Interviewer: What surface does this nanobody cover on its target, the dipetalogastin-like serine protease inhibitor from Pectinidae?

Designer: Mostly loops with hydrophobic and aromatic side chains, beside a patch rich in arginine. The structures and changes in binding described here are all computed, not measured.

Interviewer: The target sequence is MNISLAALVILSCYLQINQVQSQYGSCYGGQPVCGINGRTYRNECVARRRGITIACRRRCPCRSDCNCTREYRPVCGGNDQTYSNRCMARCAGVRVQCPWRCPCFVIGK

The starting nanobody is QVQLQESGGGLVQPGGSLRLSCAASGDVRSILMIGWYRQSPGKQRELVATIDDDGDTDHVYSVKGRFTISRENAKNAWYLQMNSLKPEDTGVYYCHAFLPERRGSWGQGTQVTVSS

Predicted complex (target, then binder):
Amino acid sequence: MNISLAALVILSCYLQINQVQSQYGSCYGGQPVCGINGRTYRNECVARRRGITIACRRRCPCRSDCNCTREYRPVCGGNDQTYSNRCMARCAGVRVQCPWRCPCFVIGK
Amino acid sequence: QVQLQESGGGLVQPGGSLRLSCAASGDVRSILMIGWYRQSPGKQRELVATIDDDGDTDHVYSVKGRFTISRENAKNAWYLQMNSLKPEDTGVYYCHAFLPERRGSWGQGTQVTVSS
Repeated sequence: MNISLAALVILSCYLQINQVQSQYGSCYGGQPVCGINGRTYRNECVARRRGITIACRRRCPCRSDCNCTREYRPVCGGNDQTYSNRCMARCAGVRVQCPWRCPCFVIGK
Repeated sequence: QVQLQESGGGLVQPGGSLRLSCAASGDVRSILMIGWYRQSPGKQRELVATIDDDGDTDHVYSVKGRFTISRENAKNAWYLQMNSLKPEDTGVYYCHAFLPERRGSWGQGTQVTVSS
């Protein structure tokens, strides 16, 4: 048997490098996830690579059975999308930026 | 018209707590939403948390679990409870009232310094 200690070390490093690269460089496949920023990502790998904490393991919104009233009290979300009311923004996993339709500018400022 | 006055800022060690207050006077029943904002030196003012007229709250991710916005209707006052403070929380904290017809009112700010 002529496999040297150096060859074993080289193989061990090779396996470690490939394992790390597989974790970060391969964001193919998997199921869609919803980030806490209210955006749907193709899979958990993509969301985590961008530093986004996962809100749920499905497309946004995270709540599949949201029951919101039809009251029109529009809000602008932090994603710069207008929602018909705060409940709809919350259902989409989106924080409220201002209590009116986008944009959030204030008159006379 | 609405006037806001912040209070409760100060110097605190990392891991400590502070409670900021925002007292409102004038046409306080017209307030649609209160927001707390902070501004570090040389940076733009950024949103921290909001509470609307129904009591629903939102917090930005960086403070979620550490900061809690609340209100006390009897006193026309809003609070920002800040726990587990970090040096990056240092800045001037402002409350802002959102008013009908896209109007707004700012307080003068209160300094929060988190330093070891």

Numbering runs sequentially along each chain, without an antibody scheme. How do they meet?

Designer: The binder's CDR1 rests on target V96, C98 and P99. Its CDR2 aspartates pair with target R73 and R86, while CDR3 follows the target loop from C98 to I107.

Interviewer: What happens with T57A+L99F?

Designer: Binder T57 grazes target R86 and R90, and L99 grazes target W100. The candidate scores far below the parent, meaning the best design so far. It has no reliable pose, and such faint original contacts don't explain the loss.

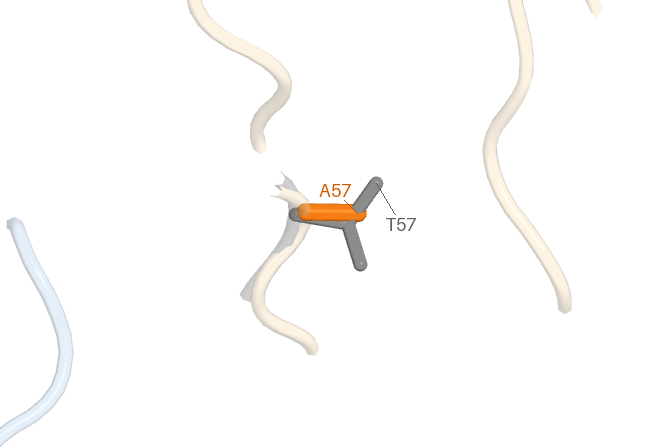
T57A is overlaid on the parent's pose, old side chain gray and new orange, with no target residue (otherwise blue) near enough to draw. The close-ups each come from a single predicted structure, whose polar contacts are dashed; the text follows the consensus of the predictions, so the two can differ.

Interviewer: And F98W+R102L?

Designer: In CDR3, F98 lies against target C98, P99 and W100. Binder R102 contacts target W100, F105 and I107, hydrogen-bonds to the backbone of target R101 and P103, and pairs backbone to backbone with I107. This scores far below the parent, with no dependable placement. Leucine cannot make arginine's side-chain hydrogen bonds, and tryptophan may be too bulky.

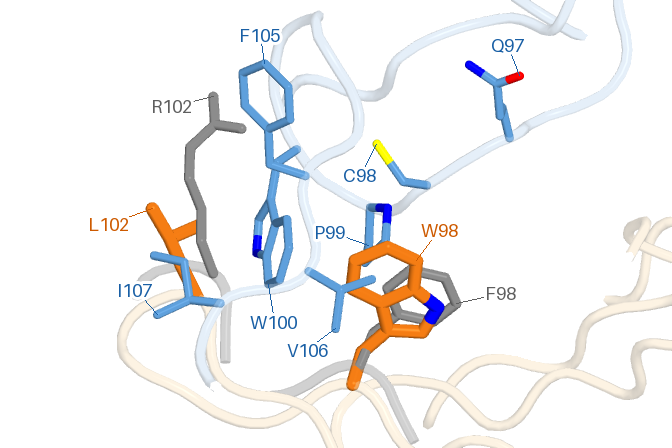
F98W and R102L are shown with target Q97 to W100 and F105 to I107.

Interviewer: What about H59D+E101F?

Designer: Binder H59, in CDR2, has no lasting contact, and E101, in CDR3, only brushes target I107. The result is about level with the parent, which stays. D59 grazes target R95 and F101 still brushes I107, so both probably remain too peripheral to matter.

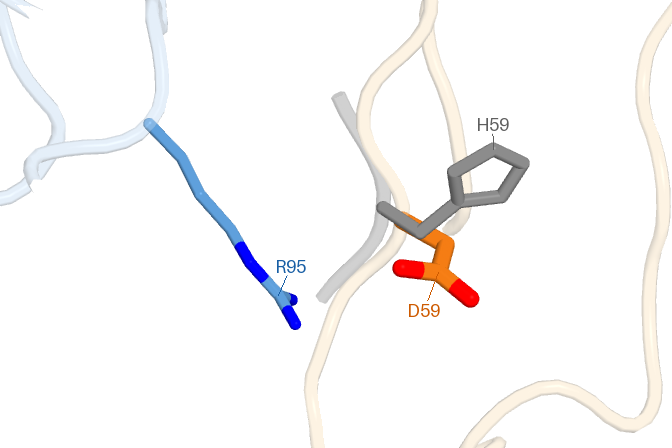
H59D appears beside target R95.

Interviewer: How does L99V+R102T fare?

Designer: Binder L99 skims target W100, while R102 holds the loop from there to I107. The pair lands far below the parent, and its pose is uncertain. Threonine is probably too short to reach the backbone that arginine bonds to, though valine may contribute.

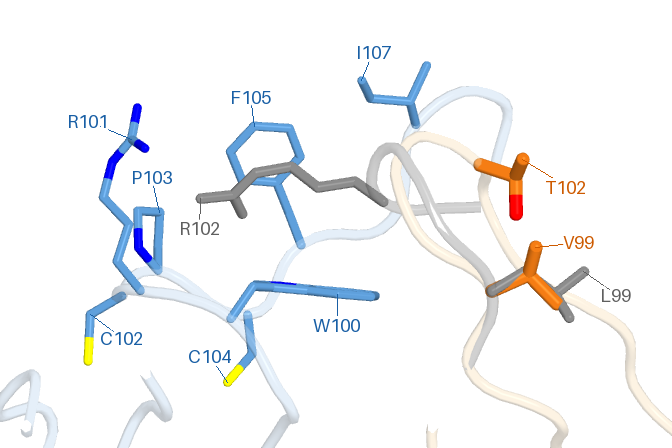
L99V and R102T are overlaid on the parent's pose, near target W100 to F105 and I107.

Interviewer: And L32I+R102T?

Designer: The same arginine changes along with CDR1's L32, which rests on target P99. Again the score is far below the parent's, without a convincing pose. The shared R102T is the natural suspect, although neither candidate isolates it.

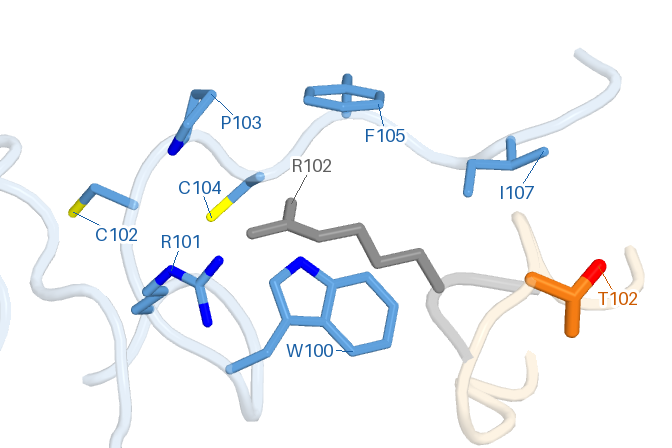
R102T is placed on the parent's pose beside target W100 to F105 and I107.

Interviewer: What does T50A+F98V do?

Designer: T50, in CDR2, lightly touches target R86 and V96, and F98 covers target C98 to W100. This candidate falls far below the parent. No trustworthy complex emerges, perhaps because valine cannot cover the surface that a phenyl ring does.

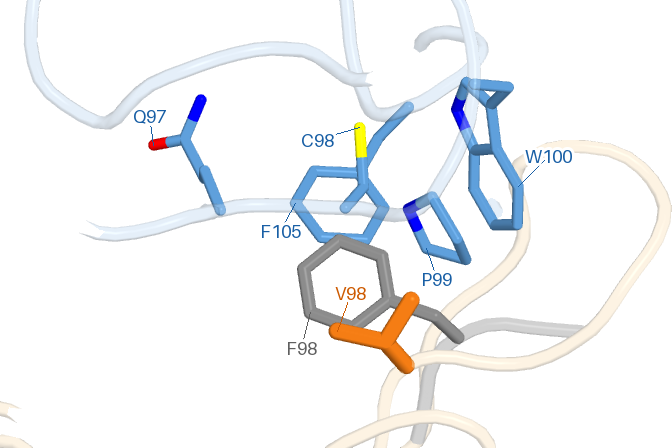
F98V is shown with target Q97 to W100 and F105.

Interviewer: And M33V+F98P?

Designer: Binder M33 and F98 both press on target C98 and P99, with M33 also reaching V96. Together the mutations score far below the parent, leaving the pose unresolved. Both shorten side chains on one hydrophobic patch, and proline may also distort CDR3.

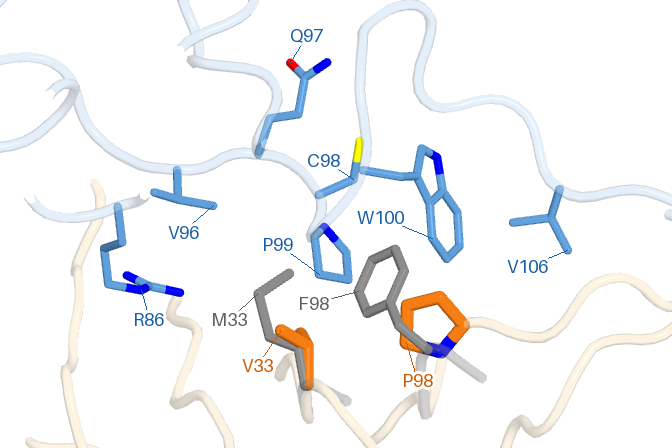
M33V and F98P are overlaid on the parent's pose with target R86, V96 to W100 and V106.

Interviewer: What comes of R102Y+G104P?

Designer: Binder R102 lies along target W100, F105 and I107, and nearby G104 just reaches target V106. The score drops far below the parent's, with no clear docking. Tyrosine probably cannot reproduce arginine's hydrogen bonds, and proline restricts a backbone that glycine leaves flexible.

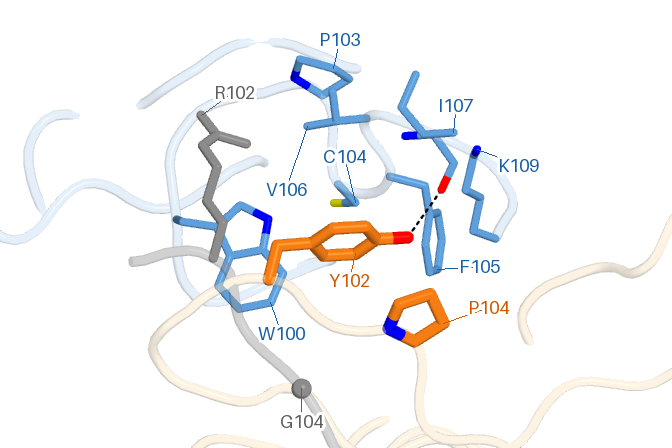
R102Y and G104P appear with target W100, P103 to I107 and K109.

Interviewer: How about F98Y+G104E?

Designer: That changes the ring on target C98 to W100 and the glycine near target V106. It scores far below the parent and cannot be placed reliably. Tyrosine adds only a hydroxyl, so the site may dislike buried polarity, or glutamate may not fit where glycine does.

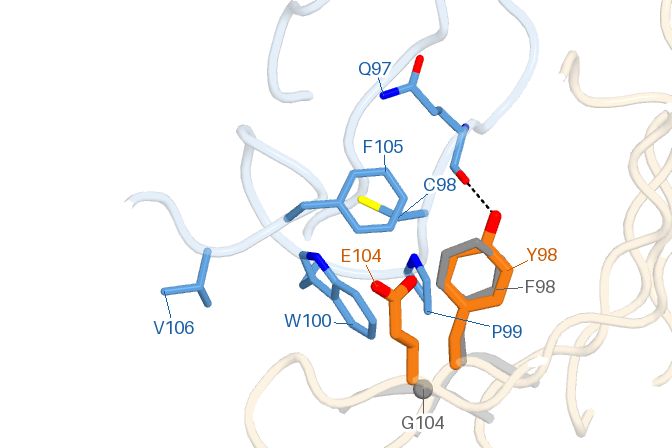
F98Y and G104E are shown with target Q97 to W100, F105 and V106.

Interviewer: And E101F+R102K?

Designer: Binder E101 grazes target I107, while R102 bonds to the target loop's backbone. This comes out far below the parent, with no settled pose. Since E101F is tolerated alongside H59D, lysine is the likelier cause. Positive charge alone seems unable to replace arginine's flat, hydrogen-bonding guanidinium group.

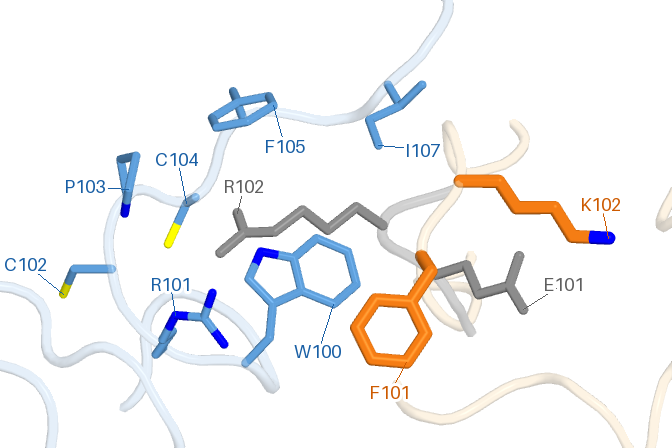
E101F and R102K are overlaid on the parent's pose near target W100 to F105 and I107.

Interviewer: What about H96P+F98W?

Designer: H96, at the base of CDR3, skims target V106, and F98 sits on target C98 to W100. The candidate scores far below the parent, its placement uncertain. Both candidates containing F98W fare poorly, but here proline could also disrupt the strand leading into the loop.

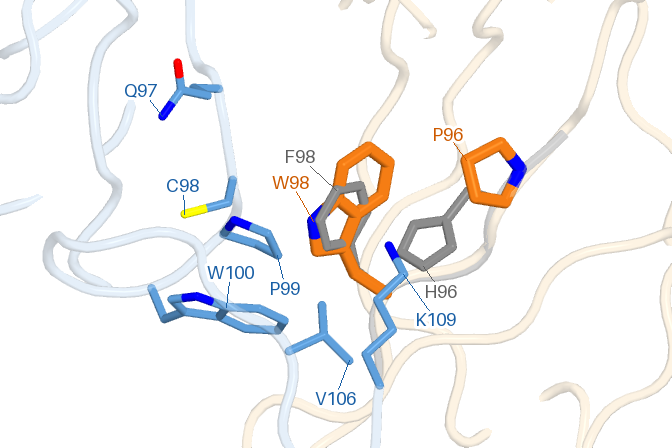
H96P and F98W are placed on the parent's pose with target Q97 to W100, V106 and K109.

Interviewer: What happens with T50D+D54L?

Designer: In CDR2, T50 grazes target R86 and V96, and D54 forms a salt bridge with target R73. This scores above the parent and replaces it. D50 now makes a salt bridge with R86, while L54 lies against R73. Binder L47 gains packing on target R95, and T57's backbone bonds to target R90, while D52 loses its packing on R86 and D58 on R95. Arginine offers both a charged tip and a nonpolar stem, so either mutation could help.

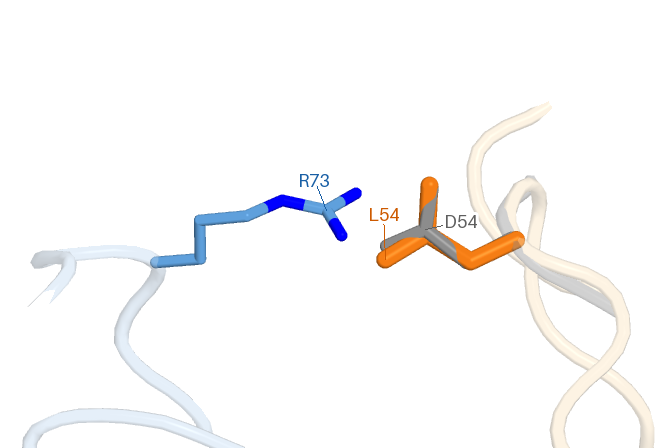
D54L appears beside target R73.

Interviewer: From that parent, how does L32I+L54F do?

Designer: Binder L32 rests on target P99, and L54 on target R73. The pair scores below the parent. I32 keeps P99 and adds target W100, while F54 stays on R73. Those contacts don't explain the decline, but they show that touching more need not improve predicted binding.

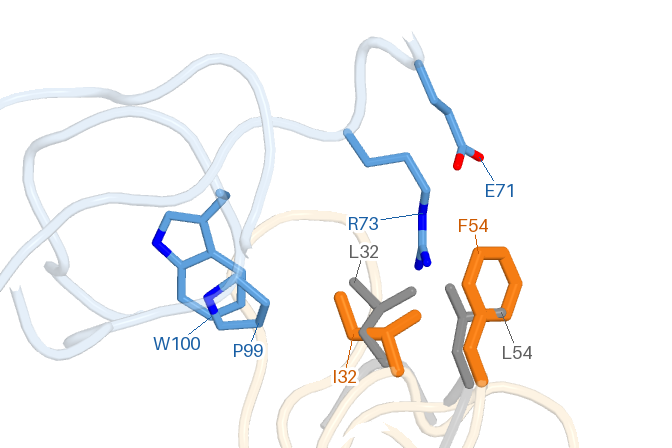
L32I and L54F are shown with target E71, R73, P99 and W100.

Interviewer: And D50T+D56E?

Designer: Binder D50 pairs with target R86, and D56 lies against R86 while forming salt bridges with it and R90. The result is below the parent. T50 only grazes R86 and V96, and E56 keeps the R86 packing but bridges only to R90. Binder D58 gains a bridge to R86, while L54 slips off target R73. Poorer charge pairing around R86 is a plausible cause.

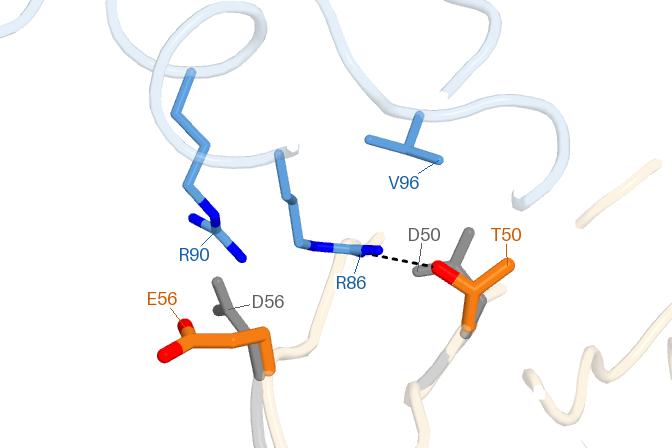
D50T and D56E appear with target R86, R90 and V96.

Interviewer: What about D52Q+D56N?

Designer: Binder D52 now just brushes target R86, while D56 has those bridges to R86 and R90. This candidate scores above the parent and is carried forward. The pose shifts: Q52 lies against target R95 and V96, hydrogen-bonds to V96's backbone, and uses its own backbone to bond to R86. N56 has no lasting contact.

Binder D53, H59 and Y61 settle against target R86, R90 and R95 respectively, while the bridges from D50 to R86 and D53 to R73 disappear. The new fit seems to outweigh the lost charge pairs, though neither mutation can take sole credit.

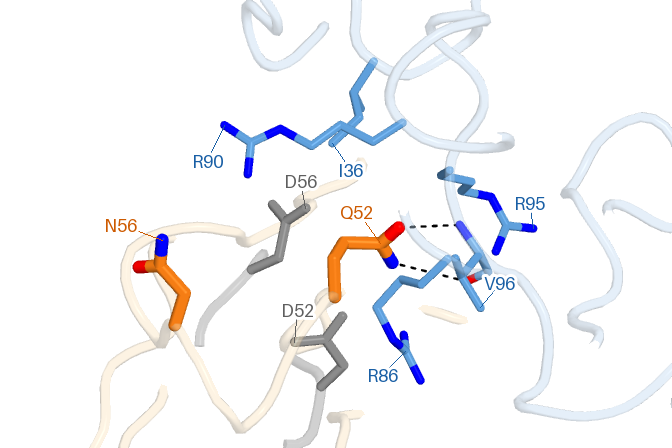
D52Q and D56N are shown with target I36, R86, R90, R95 and V96, the old binder overlaid on the new pose.

Interviewer: How does L32V+R102N compare?

Designer: Binder L32 still touches target P99, and R102 still holds the target loop, despite the like charge of target R101 nearby. The score is far below the new parent's, with no credible pose. Asparagine can hydrogen-bond but probably lacks the reach, and valine may add to the loss.

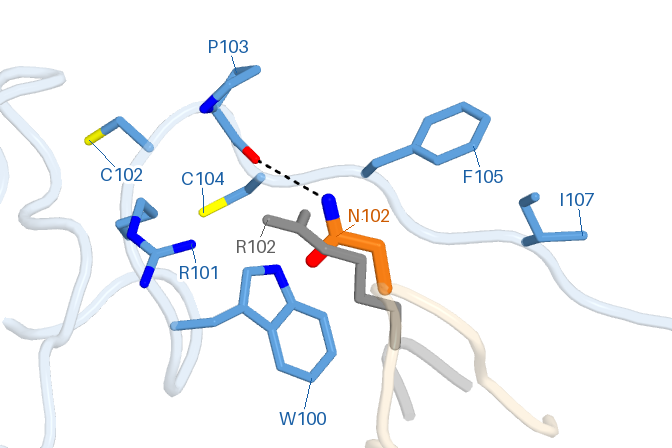
R102N appears with target W100 to F105 and I107.

Interviewer: And L32V+Q52D?

Designer: That changes the leucine on target P99 and the glutamine contacting target R86, R95 and V96. It falls far below the parent. V32 keeps P99, but D52 trades glutamine's contacts for a salt bridge with R86. The pose shifts, restoring the earlier D50 and D53 bridges and losing the new packing by D53, H59 and Y61. This suggests Q52 supports the parent's pose, although L32V is not cleared.

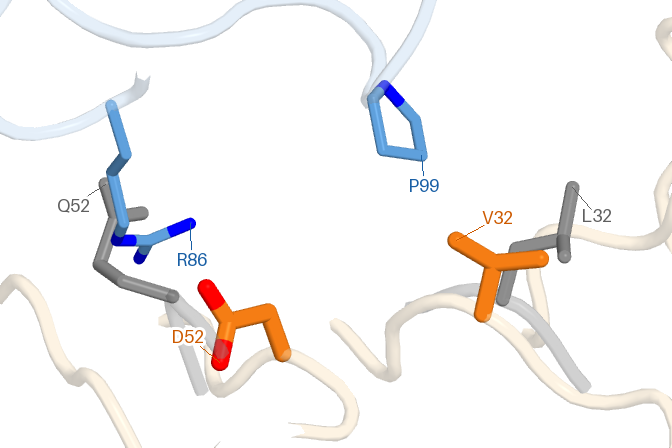
L32V and Q52D are shown with target R86 and P99, the old binder overlaid on the new pose.

Interviewer: What does D50Y+F98M do?

Designer: Binder D50 now only skims target R95 and V96, while F98 covers target C98 to W100 and V106. This scores far below the parent, without a dependable pose. Methionine may miss the ring's flat packing, or tyrosine may crowd the interface.

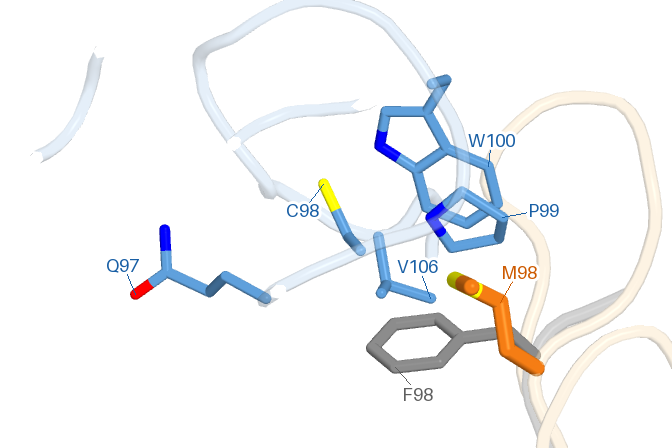
F98M is placed on the parent's pose with target Q97 to W100 and V106.

Interviewer: And N56R+S105M?

Designer: Neither N56 in CDR2 nor S105 in CDR3 has a steady partner. The candidate scores far below the parent. The new residues find no steady partner either, but the pose shifts. Binder D50 pairs with target R95, and H96 and F98 meet target F105, while Q52, D53 and H59 lose their packing on target arginines. Repulsion between R56 and that positive patch is possible, but direct contacts don't establish it.

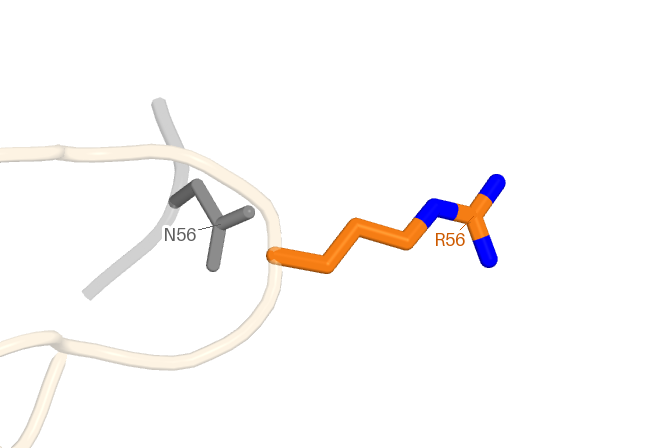
N56R is shown with the old binder overlaid on the new pose and no target residue near enough to draw.

Interviewer: Which design is best overall?

Designer: The one carrying T50D+D52Q+D54L+D56N. It scores far above the start in predicted binding, with moderate confidence in its interface. Its sequence is QVQLQESGGGLVQPGGSLRLSCAASGDVRSILMIGWYRQSPGKQRELVADIQDLGNTDHVYSVKGRFTISRENAKNAWYLQMNSLKPEDTGVYYCHAFLPERRGSWGQGTQVTVSS

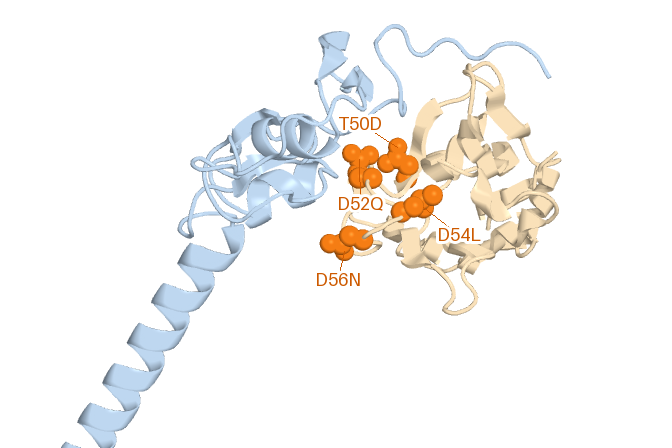
The final complex shows the target in pale blue and the binder in pale orange, with side chains that differ from the start as orange spheres.

Interviewer: So what does this target want from a binder?

Designer: The predictions favor phenylalanine at binder position 98, against target C98 to W100, and arginine at 102, combining packing with hydrogen bonds to the target's backbone. Every candidate replacing either scores far below its parent, though always with a second mutation. Binder L32 and M33 complete the hydrophobic cover around target P99.

In CDR2, they favor glutamine at 52, reaching target R95 and V96, together with neutral asparagine at 56, on a background of D50 and L54. Binder D53, H59 and framework Y61 then lie against the target's arginines. They argue against prolines in CDR3 and, tentatively, positive charge at 56. They also caution against simply maximizing salt bridges: even on this arginine-rich surface, the favored design relies on close packing and backbone hydrogen bonds.